Engineer: The target is a CdiI immunity protein domain-containing protein from an unclassified Streptomyces.

Target sequence: MNPHVRNFFRVYLDLERGYENTGYLRPTLLSCKDSYVDLIRTGFEQIMSDTDFGPAEYEGLTDIEFPDKETLDAYLQDMYDYLFGDAPEQPMPPGQPESPDHLLHRRTPA

Starting antibody Fv, numbered sequentially along each chain: VH: QVQLQESGPELVKPGASVKISCKASGYTFTLFSMSWVKQSNGKSLEWIGIIMPRNGRANYNQKFKGKATLTVDQASSTAYMQLNSLTSEDSAVYYCVRGQSLGFERFYWGQGTTLTVSS VL: DIVLTQSPSSIYASLGERVTLTCKASQDIYRELNWFQQKPGKSPKTLIYRASKLADGVPSRFSGGGSGQDYSLTISSLEFEDIGIYYCLQNFDHPYTFGGGTRLEIK

Predicted starting complex, target first:
């Protein structure tokens, strides 16, 4: 996996950011250089076609647990359609939606 | 090869409803969005809304909420747009437009359906 | 909604002439800009996507460019079959919106 693609998942789709229901991820990505955007697009396409990429691999990148490969693949397709296609809304991973209080508790230890 | 075959021309009276169909072939219907566009007076183009055939969810231009309803039938690879409470301002050409998907970033247009609302 | 302003509204040009059309967005659309050609009596056909990428089967005399709010379509040498109306479309944010069109005629 390209290091830049791995970093995208770890930074923007991880446990801290993956549950942000803000819809700003597409505008944020598209504001980057075209070469970076194309790199991330290609990385998604490679992951989505990889039969050996499953919940364990995804959790290793993002700390987000998916119950099975079918649920993960559906989420990845929805995210691709949001980031690079016509879908108007950012998808949410399974489990508890992140709230501002969750983020603050992680980022402001006593 | 990709084909989007829309239903034929419609002549209807004010107050009626119409349902326009768009039959897709030559690609995997559930992998692409389907949108509808209104062309008025042979020039003005407006995006009506978009439906994702994979899950049936639709998003509408606020201007067309209540006027248009988008649906799909996956089994027949057909998208539909129903227009309600027709007036002469609804007279236009209506296009179905296949959106973007994995590796395919280009819009593909149907041939258009002419709707004439006349008393 | 994002407004796209196309100019000029009409072009009269000679065969072989270089022609440039412009499309200005009301905000940054990050190259999510498409160009379509509509010939008389026909449905629109994609020419350019993502501001500068040429759709398959489109002649190489067509090119697109720009970024931010300012985009252009260029025909390097006008041919008779290029007569029609040209539209830009932004697909950055919903609802997607079109420019008003530029009519291209041969002198």
């Amino acid at each position: 996996m390209n290091p830049h693609v791995r970093n995208f998942f770890r930074v923007y789709l991880d446990l801290e950011r993956g549950y942000e229901n803000t819809g700003y991820l597409r505008p944020t990505l598209l504001s980057c250089k075209d070469s970076y955007v194309d790199l991330i697009r290609t990385g998604f396409e490679q992951i989505m076609s990889d039969t050996d990429f499953g919940p364990a691999e995804y959790e290793g990148l993002t700390d987000i647990e998916f119950p099975d490969k079918e649920t993960l693949d559906a989420y990845l397709q929805d995210m691709y359609d949001y980031l690079f296609g016509d879908a108007p809304e950012q998808p949410m991973p399974p489990g508890q939606p992140e709230s501002p209080d969750h983020l603050l508790h992680r980022r402001t230890p006593a | 090869q990709v084909q989007l075959q829309e239903s034929g021309p419609e002549l209807v009276k004010p107050g009626a409803s119409v349902k326009i169909s768009c039959k897709a072939s030559g690609y995997t219907f559930t992998l692409f969005s389907m949108s509808w566009v209104k062309q008025s007076n042979g020039k003005s183009l407006e995006w009506i809304g978009i439906i994702m055939p994979r899950n049936g969810r639709a998003n509408y231009n606020q201007k067309f909420k209540g006027k248009a309803t988008l649906t799909v039938d996956q089994a027949s690879s057909t998208a539909y747009m129903q227009l309600n409470s027709l007036t002469s301002e609804d007279s236009a050409v209506y296009y179905c437009v296949r959106g973007q998907s994995l590796g395919f970033e280009r819009f593909y247009w149907g041939q258009g359906t002419t709707l004439t609302v006349s008393s | 909604d994002i407004v796209l302003t196309q100019s000029p509204s009409s072009i009269y040009a000679s065969l072989g002439e270089r022609v440039t059309l412009t499309c200005k967005a009301s905000q940054d659309i990050y190259r999510e800009l498409n160009w379509f050609q509509q010939k008389p009596g026909k449905s629109p056909k994609t020419l350019i996507y993502r501001a500068s990428k040429l759709a398959d089967g489109v002649p190489s005399r067509f090119s697109g460019g720009g970024s931010g709010q300012d985009y252009s379509l260029t025909i390097s040498s006008l041919e008779f079959e290029d007569i029609g109306i040209y539209y830009c479309l932004q697909n950055f944010d919903h609802p997607y919106t079109f420019g008003g069109g530029t009519r291209l005629e041969i002198k």

Analyst: Every structure and binding outcome here is computed, not measured.

Engineer: Are heavy-chain G103->D and E105->D, with light-chain F92->L, bad news for predicted binding?

Analyst: Yes, the candidate is predicted to be worse. In CDR-L3, F92 packs against target P27 and L30 and hydrogen-bonds through its backbone to R26; leucine only grazes R26 and L30. Neither CDR-H3 aspartate holds a contact. The lost packing may matter, but the edits aren't separable.

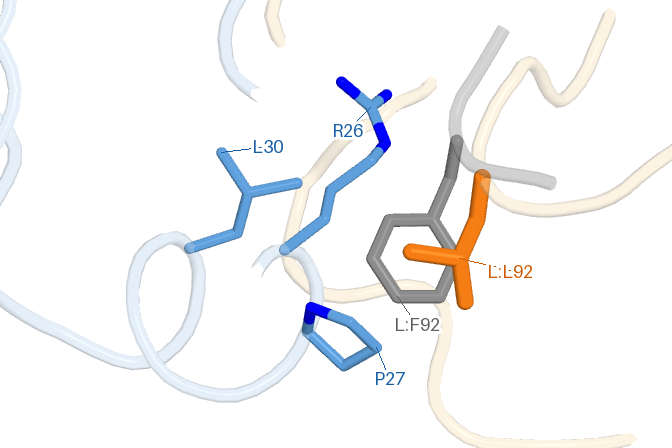
Light-chain F92->L beside target R26, P27 and L30, with the old side chain gray, the new one orange and target residues blue. In every panel, a dashed line is a polar contact in that particular model; some don't hold up in repeat predictions, and the text doesn't count them.

Engineer: Should heavy-chain L102->I and F107->V, with light-chain R31->H, count as a predicted gain?

Analyst: No, a large predicted loss, with no reliable pose. In the incumbent, CDR-H3 L102 rests against target E45 and Y80, F107 skims D86, and CDR-L1 R31 forms a salt bridge with D34. Mostly uncharged histidine would replace that bridge poorly, though the cause remains uncertain.

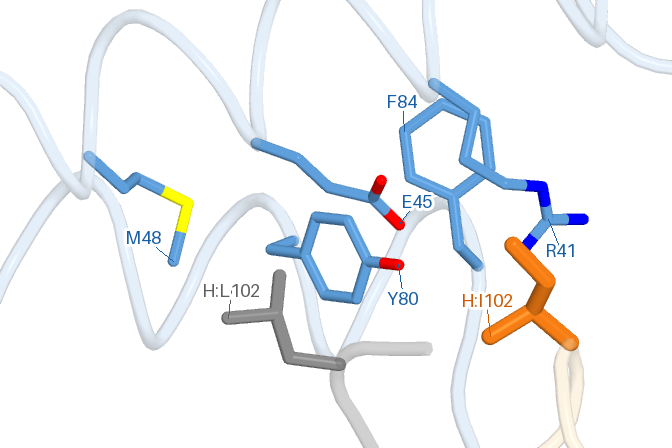
Heavy-chain L102->I laid onto the earlier pose, near target R41, E45, Y80 and F84.

Engineer: Estimate the effect of heavy-chain S33->E and F107->H, with light-chain Y96->W.

Analyst: They likely impair binding severely, and the model cannot place the antibody with confidence. CDR-H1 S33 and CDR-L3 Y96 both hydrogen-bond to target D86 in the incumbent. The edits remove those hydroxyls, and glutamate would bring negative charge beside an acid, a plausible liability.

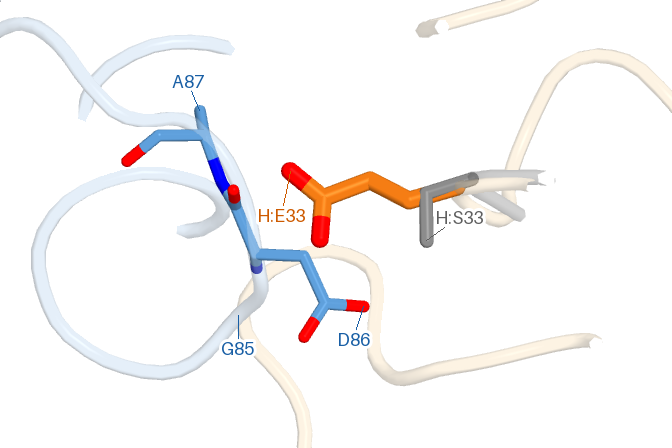
Heavy-chain S33->E laid onto the earlier pose, beside target G85, D86 and A87.

Engineer: Do heavy-chain N59->W and S101->R, with light-chain E32->L, spell trouble for predicted binding?

Analyst: No, the prediction improves, and this becomes the incumbent. In CDR-H2, W59 keeps asparagine's packing on target P88 and adds packing and a hydrogen bond with E89. In CDR-H3, R101 lies against and hydrogen-bonds to target Y80, which serine hardly reached. In CDR-L1, L32 trades a salt bridge with target R26 and contact with L30 for packing on P27.

The pose shifts, and heavy-chain R57 pairs with target E89. Broader side chains plausibly cover these rings better, but no edit earns the credit alone.

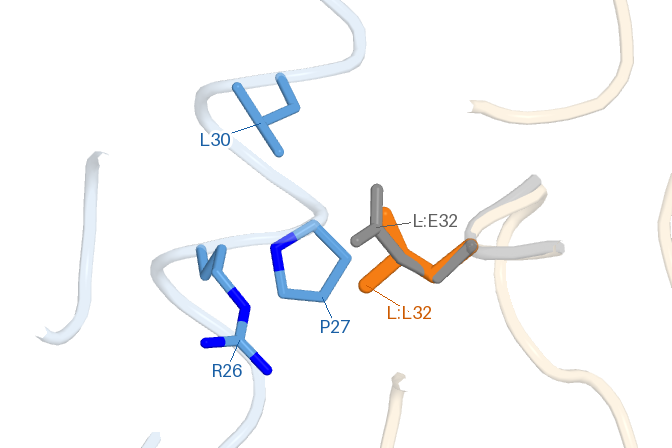
Light-chain E32->L near target R26, P27 and L30, with the old binder laid onto the new pose.

Engineer: Is heavy-chain G99->P with light-chain R50->Y expected to gain binding?

Analyst: No, it is expected to lose a great deal. CDR-H3 P99 presses on target D86, which glycine only brushed. CDR-L2 position 50 moves from packing on target L30 to packing and hydrogen bonding with D34. The pose shifts, and heavy-chain contacts with target P88 and E89 thin out. Proline's rigidity or arginine's lost charge could be responsible.

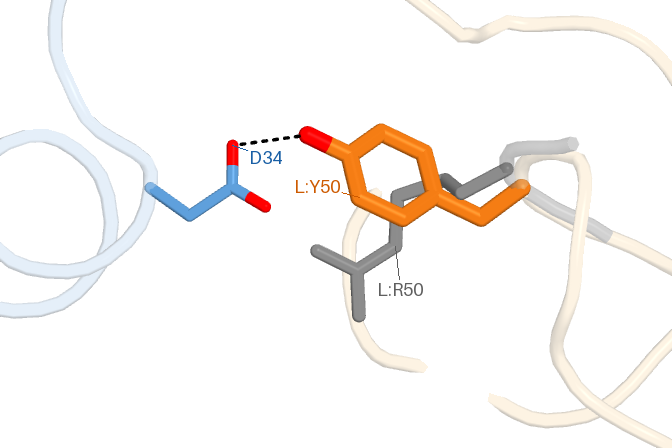
Light-chain R50->Y at target D34, with the old binder laid onto the new pose.

Engineer: What is your estimate for heavy-chain F107->S, with light-chain D93->N and Y96->D?

Analyst: They likely maintain binding, and the incumbent stays. Light-chain 96 gives up a hydrogen bond to target D86's backbone and packing on P88, while the other edited positions had little or no contact. Light-chain R50 gains a salt bridge with target D34, which may compensate.

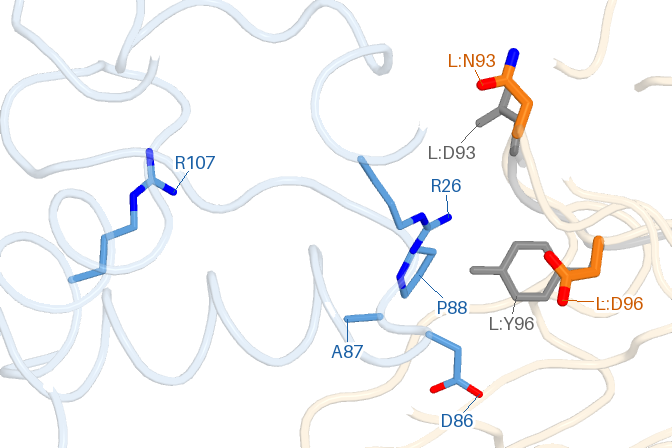
Light-chain Y96->D and D93->N, with target R26, D86, A87 and P88.

Engineer: Are heavy-chain L31->S, G103->P and F104->Y bad news in the predictions?

Analyst: No, good news, and all are carried forward. P103 packs against target R41, where glycine had no stable contact, and may stiffen CDR-H3. Positions 31, in CDR-H1, and 104 stay off the target. Light-chain R50 bridges to target D34 and light-chain H94 bonds to D86's backbone, while heavy-chain W59 and L102 shed some contacts. The source of the gain is unresolved.

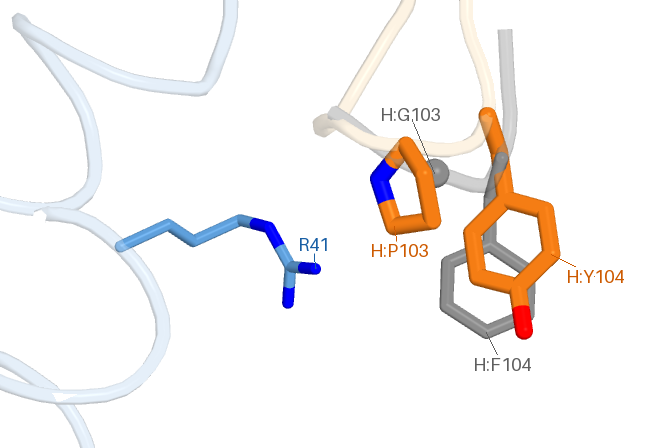
Heavy-chain G103->P and F104->Y near target R41.

Engineer: Would heavy-chain S33->D and N55->G, with light-chain Y96->D, be a predicted gain?

Analyst: No, predicted binding falls sharply, and no dependable pose emerges. CDR-H2 N55 only skirted target D78, but S33 and Y96, both hydrogen-bonded to target D86, become acids. Since Y96->D was tolerated earlier, I suspect repulsion from position 33, alone or combined with 96.

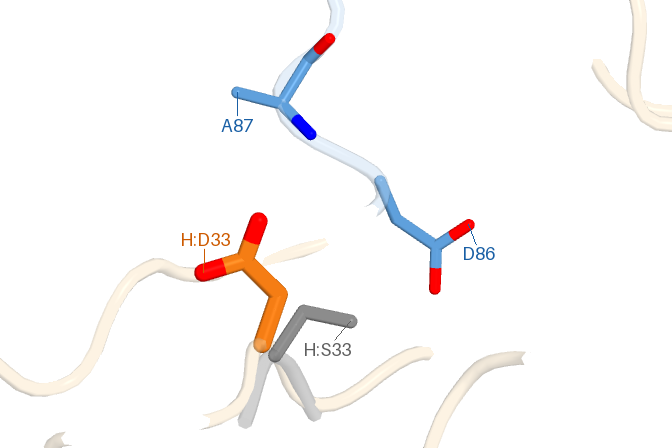
Heavy-chain S33->D laid onto the earlier pose, beside target D86 and A87.

Engineer: Estimate whether light-chain Y30->L and F92->M improve, impair or maintain binding.

Analyst: They likely improve it, giving a new incumbent. Both aromatics, in CDR-L1 and CDR-L3, packed on target Y24 and P27; their replacements keep only P27. Leucine and flexible methionine suit a nonpolar proline ring, but the contacts don't explain the improvement.

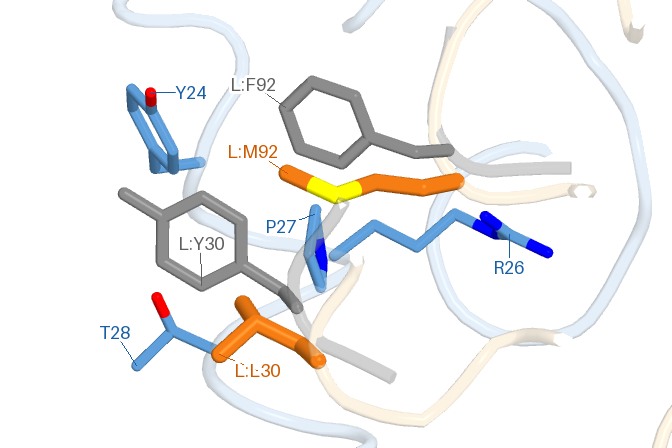
Light-chain F92->M and Y30->L near target Y24, R26 and P27.

Engineer: Do light-chain N91->D and M92->F hurt predicted binding?

Analyst: No, they neither hurt nor help the prediction, so neither is kept. In CDR-L3, D91 retains the backbone hydrogen bond to target R26 and adds a salt bridge, but sits near negatively charged D86. Attraction and repulsion may cancel. F92 regains target Y24 without evident benefit.

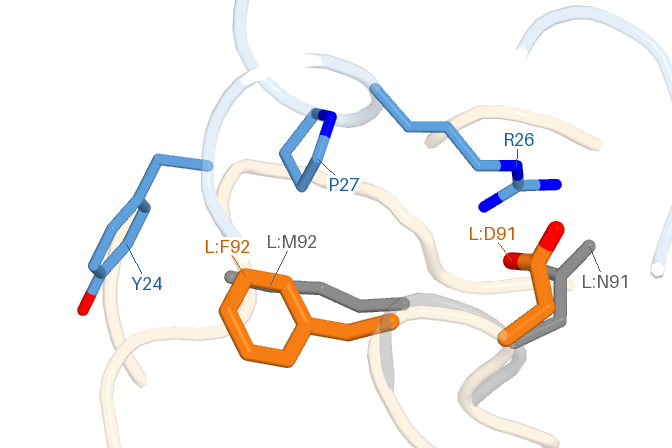
Light-chain M92->F and N91->D near target Y24, R26 and P27.

Engineer: Should heavy-chain R57->P, Q100->H and F107->P be considered a gain in the model?

Analyst: No, modelled binding drops. CDR-H2 position 57 loses its salt bridge with target E89. CDR-H3 H100 packs on target G85 and D86 but lacks glutamine's backbone hydrogen bond to D86, and P107 makes no lasting contact. Light-chain H94 also loses its bond to D86. A weaker polar network around this acidic loop is a reasonable explanation.

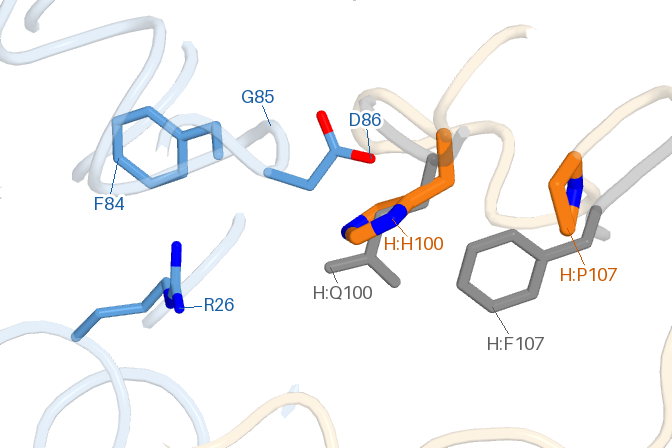
Heavy-chain Q100->H and F107->P near target F84, G85 and D86.

Engineer: How would you estimate heavy-chain L102->M, with light-chain H94->S and Y96->D?

Analyst: Binding is likely maintained, and the incumbent stands. In a shifted pose, M102 keeps leucine's packing on target L30 and F84 and its backbone bond to F84, and also reaches V37 and R41. The CDR-L3 edits surrender hydrogen bonds to target D86 and most contact with P88. Either those are dispensable or methionine offsets their loss.

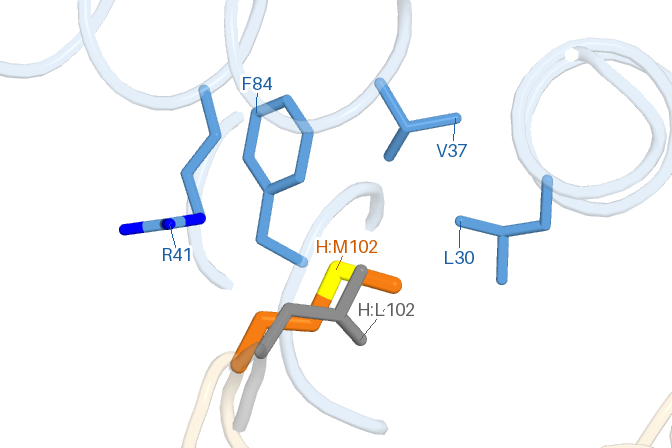
Heavy-chain L102->M among target L30, V37, R41 and F84.

Engineer: Is heavy-chain L102->M with light-chain L32->V bad news for expected binding?

Analyst: No, the prediction is about level, so neither edit stays. Here M102 simply reproduces leucine's contacts. The shorter V32 loses target P27 and scarcely reaches L30, while heavy-chain R101 gains a salt bridge with target E45. Methionine looks like an adequate substitute for leucine.

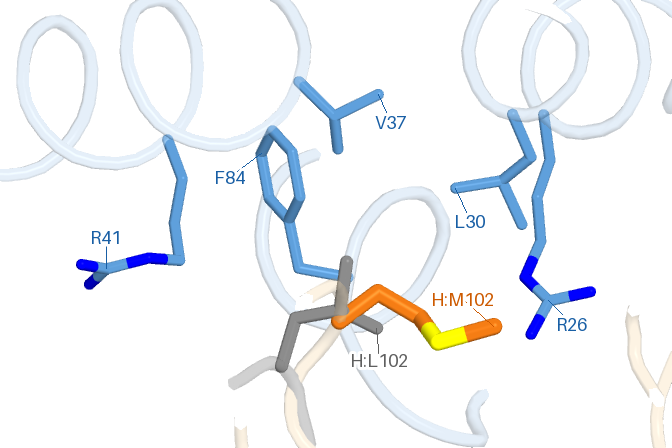
Heavy-chain L102->M near target R26, L30, V37 and F84.

Engineer: Are heavy-chain S33->W, P103->G and F107->K predicted to gain binding?

Analyst: No, the predicted loss is large. W33 spreads over target D86, A87 and P88 but forfeits serine's hydrogen bond. G103 loses a faint contact with target R41, and K107 forms a salt bridge with D86. Heavy-chain M52 and L102 come away from target D81 and L30, respectively. Tryptophan may be too bulky here, although a looser CDR-H3 or a crowded lysine could contribute.

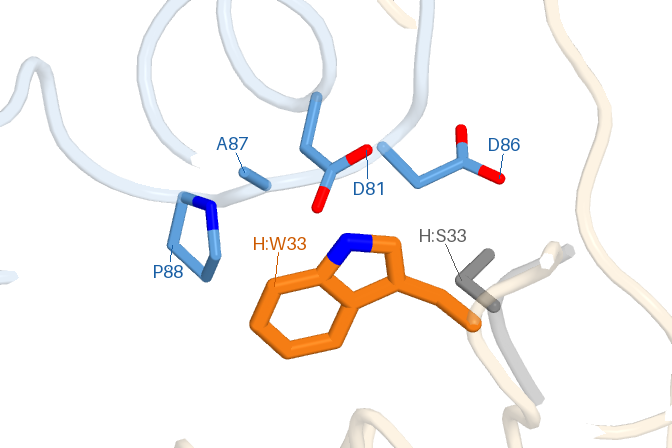
Heavy-chain S33->W beside target D81, D86, A87 and P88.

Engineer: Estimate the outcome of heavy-chain Q100->W, with light-chain R50->N and Y96->D.

Analyst: They likely impair binding. W100 keeps the backbone bond to target D86 and adds packing on L30 and G85, but the pose shifts and light-chain N91 loses its bond to target R26. N50 drops the salt bridge with target D34, and D96 lets go of D86. The missing positive charge or the larger ring may be the cost.

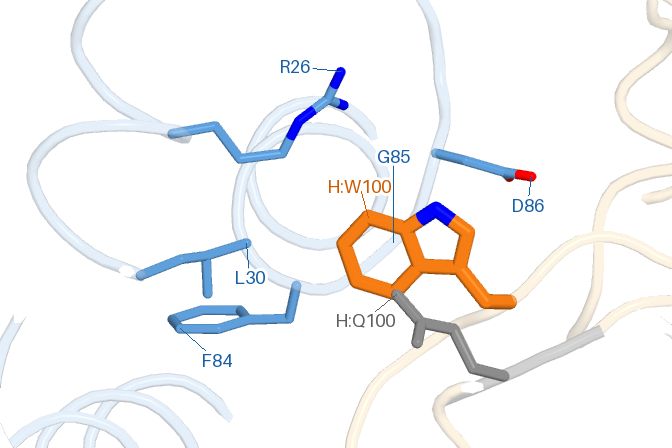
Heavy-chain Q100->W near target R26, L30, G85 and D86.

Engineer: Does heavy-chain L102->G with light-chain L32->F bode ill for predicted binding?

Analyst: Yes, it is predicted to be far worse. G102 retains the backbone bond to target F84 but has no side chain to pack against L30 and F84. F32 keeps target L30 but loses P27, as does light-chain M92. Stripping this hydrophobic contact probably matters, though both edits share suspicion.

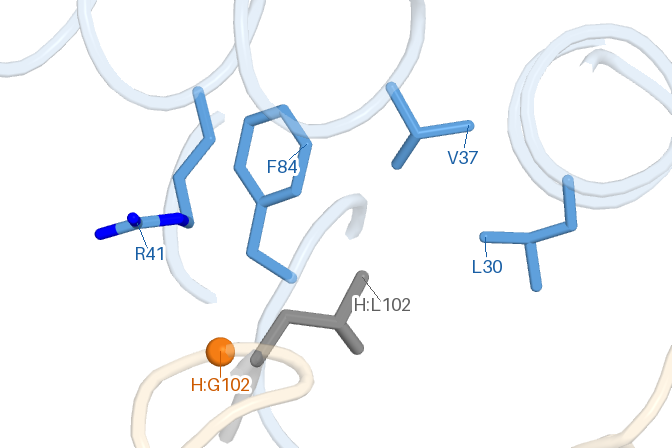
Heavy-chain L102->G among target L30, V37, R41 and F84.

Engineer: Which design comes out best overall?

Analyst: The incumbent, predicted to bind far better than the start, with a confidently modelled interface. It carries heavy-chain L31->S, N59->W, S101->R, G103->P and F104->Y, and light-chain Y30->L, E32->L and F92->M.

Its sequence is: VH: QVQLQESGPELVKPGASVKISCKASGYTFTSFSMSWVKQSNGKSLEWIGIIMPRNGRAWYNQKFKGKATLTVDQASSTAYMQLNSLTSEDSAVYYCVRGQRLPYERFYWGQGTTLTVSS VL: DIVLTQSPSSIYASLGERVTLTCKASQDILRLLNWFQQKPGKSPKTLIYRASKLADGVPSRFSGGGSGQDYSLTISSLEFEDIGIYYCLQNMDHPYTFGGGTRLEIK

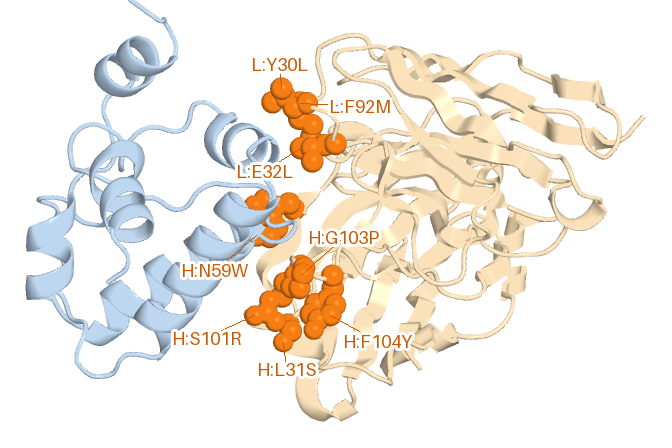
The final complex, with the target pale blue, the binder pale orange and side chains that differ from the start as orange spheres.

Engineer: What does this target want from a binder?

Analyst: The predictions favor small, polar serine at heavy-chain 33 and glutamine at heavy-chain 100 around target D86. Light-chain H94 and Y96 bond there too, but appear replaceable. Positive side chains meet the other acids: heavy-chain R54 at target D78 and D81, heavy-chain R57 at E89, and light-chain R50 and K53 at D34.

For packing, they favor leucine or methionine at heavy-chain 102 against target L30 and F84, and nonpolar side chains at light-chain 30, 32 and 92 over P27. Heavy-chain W59 covers target P88, and heavy-chain R101 engages Y80.

They argue against acids or bulk at heavy-chain 33, rings at heavy-chain 100, glycine or perhaps isoleucine at heavy-chain 102, and removing the arginine at light-chain 50 or heavy-chain 57. Since every candidate combines edits, these preferences remain inferences.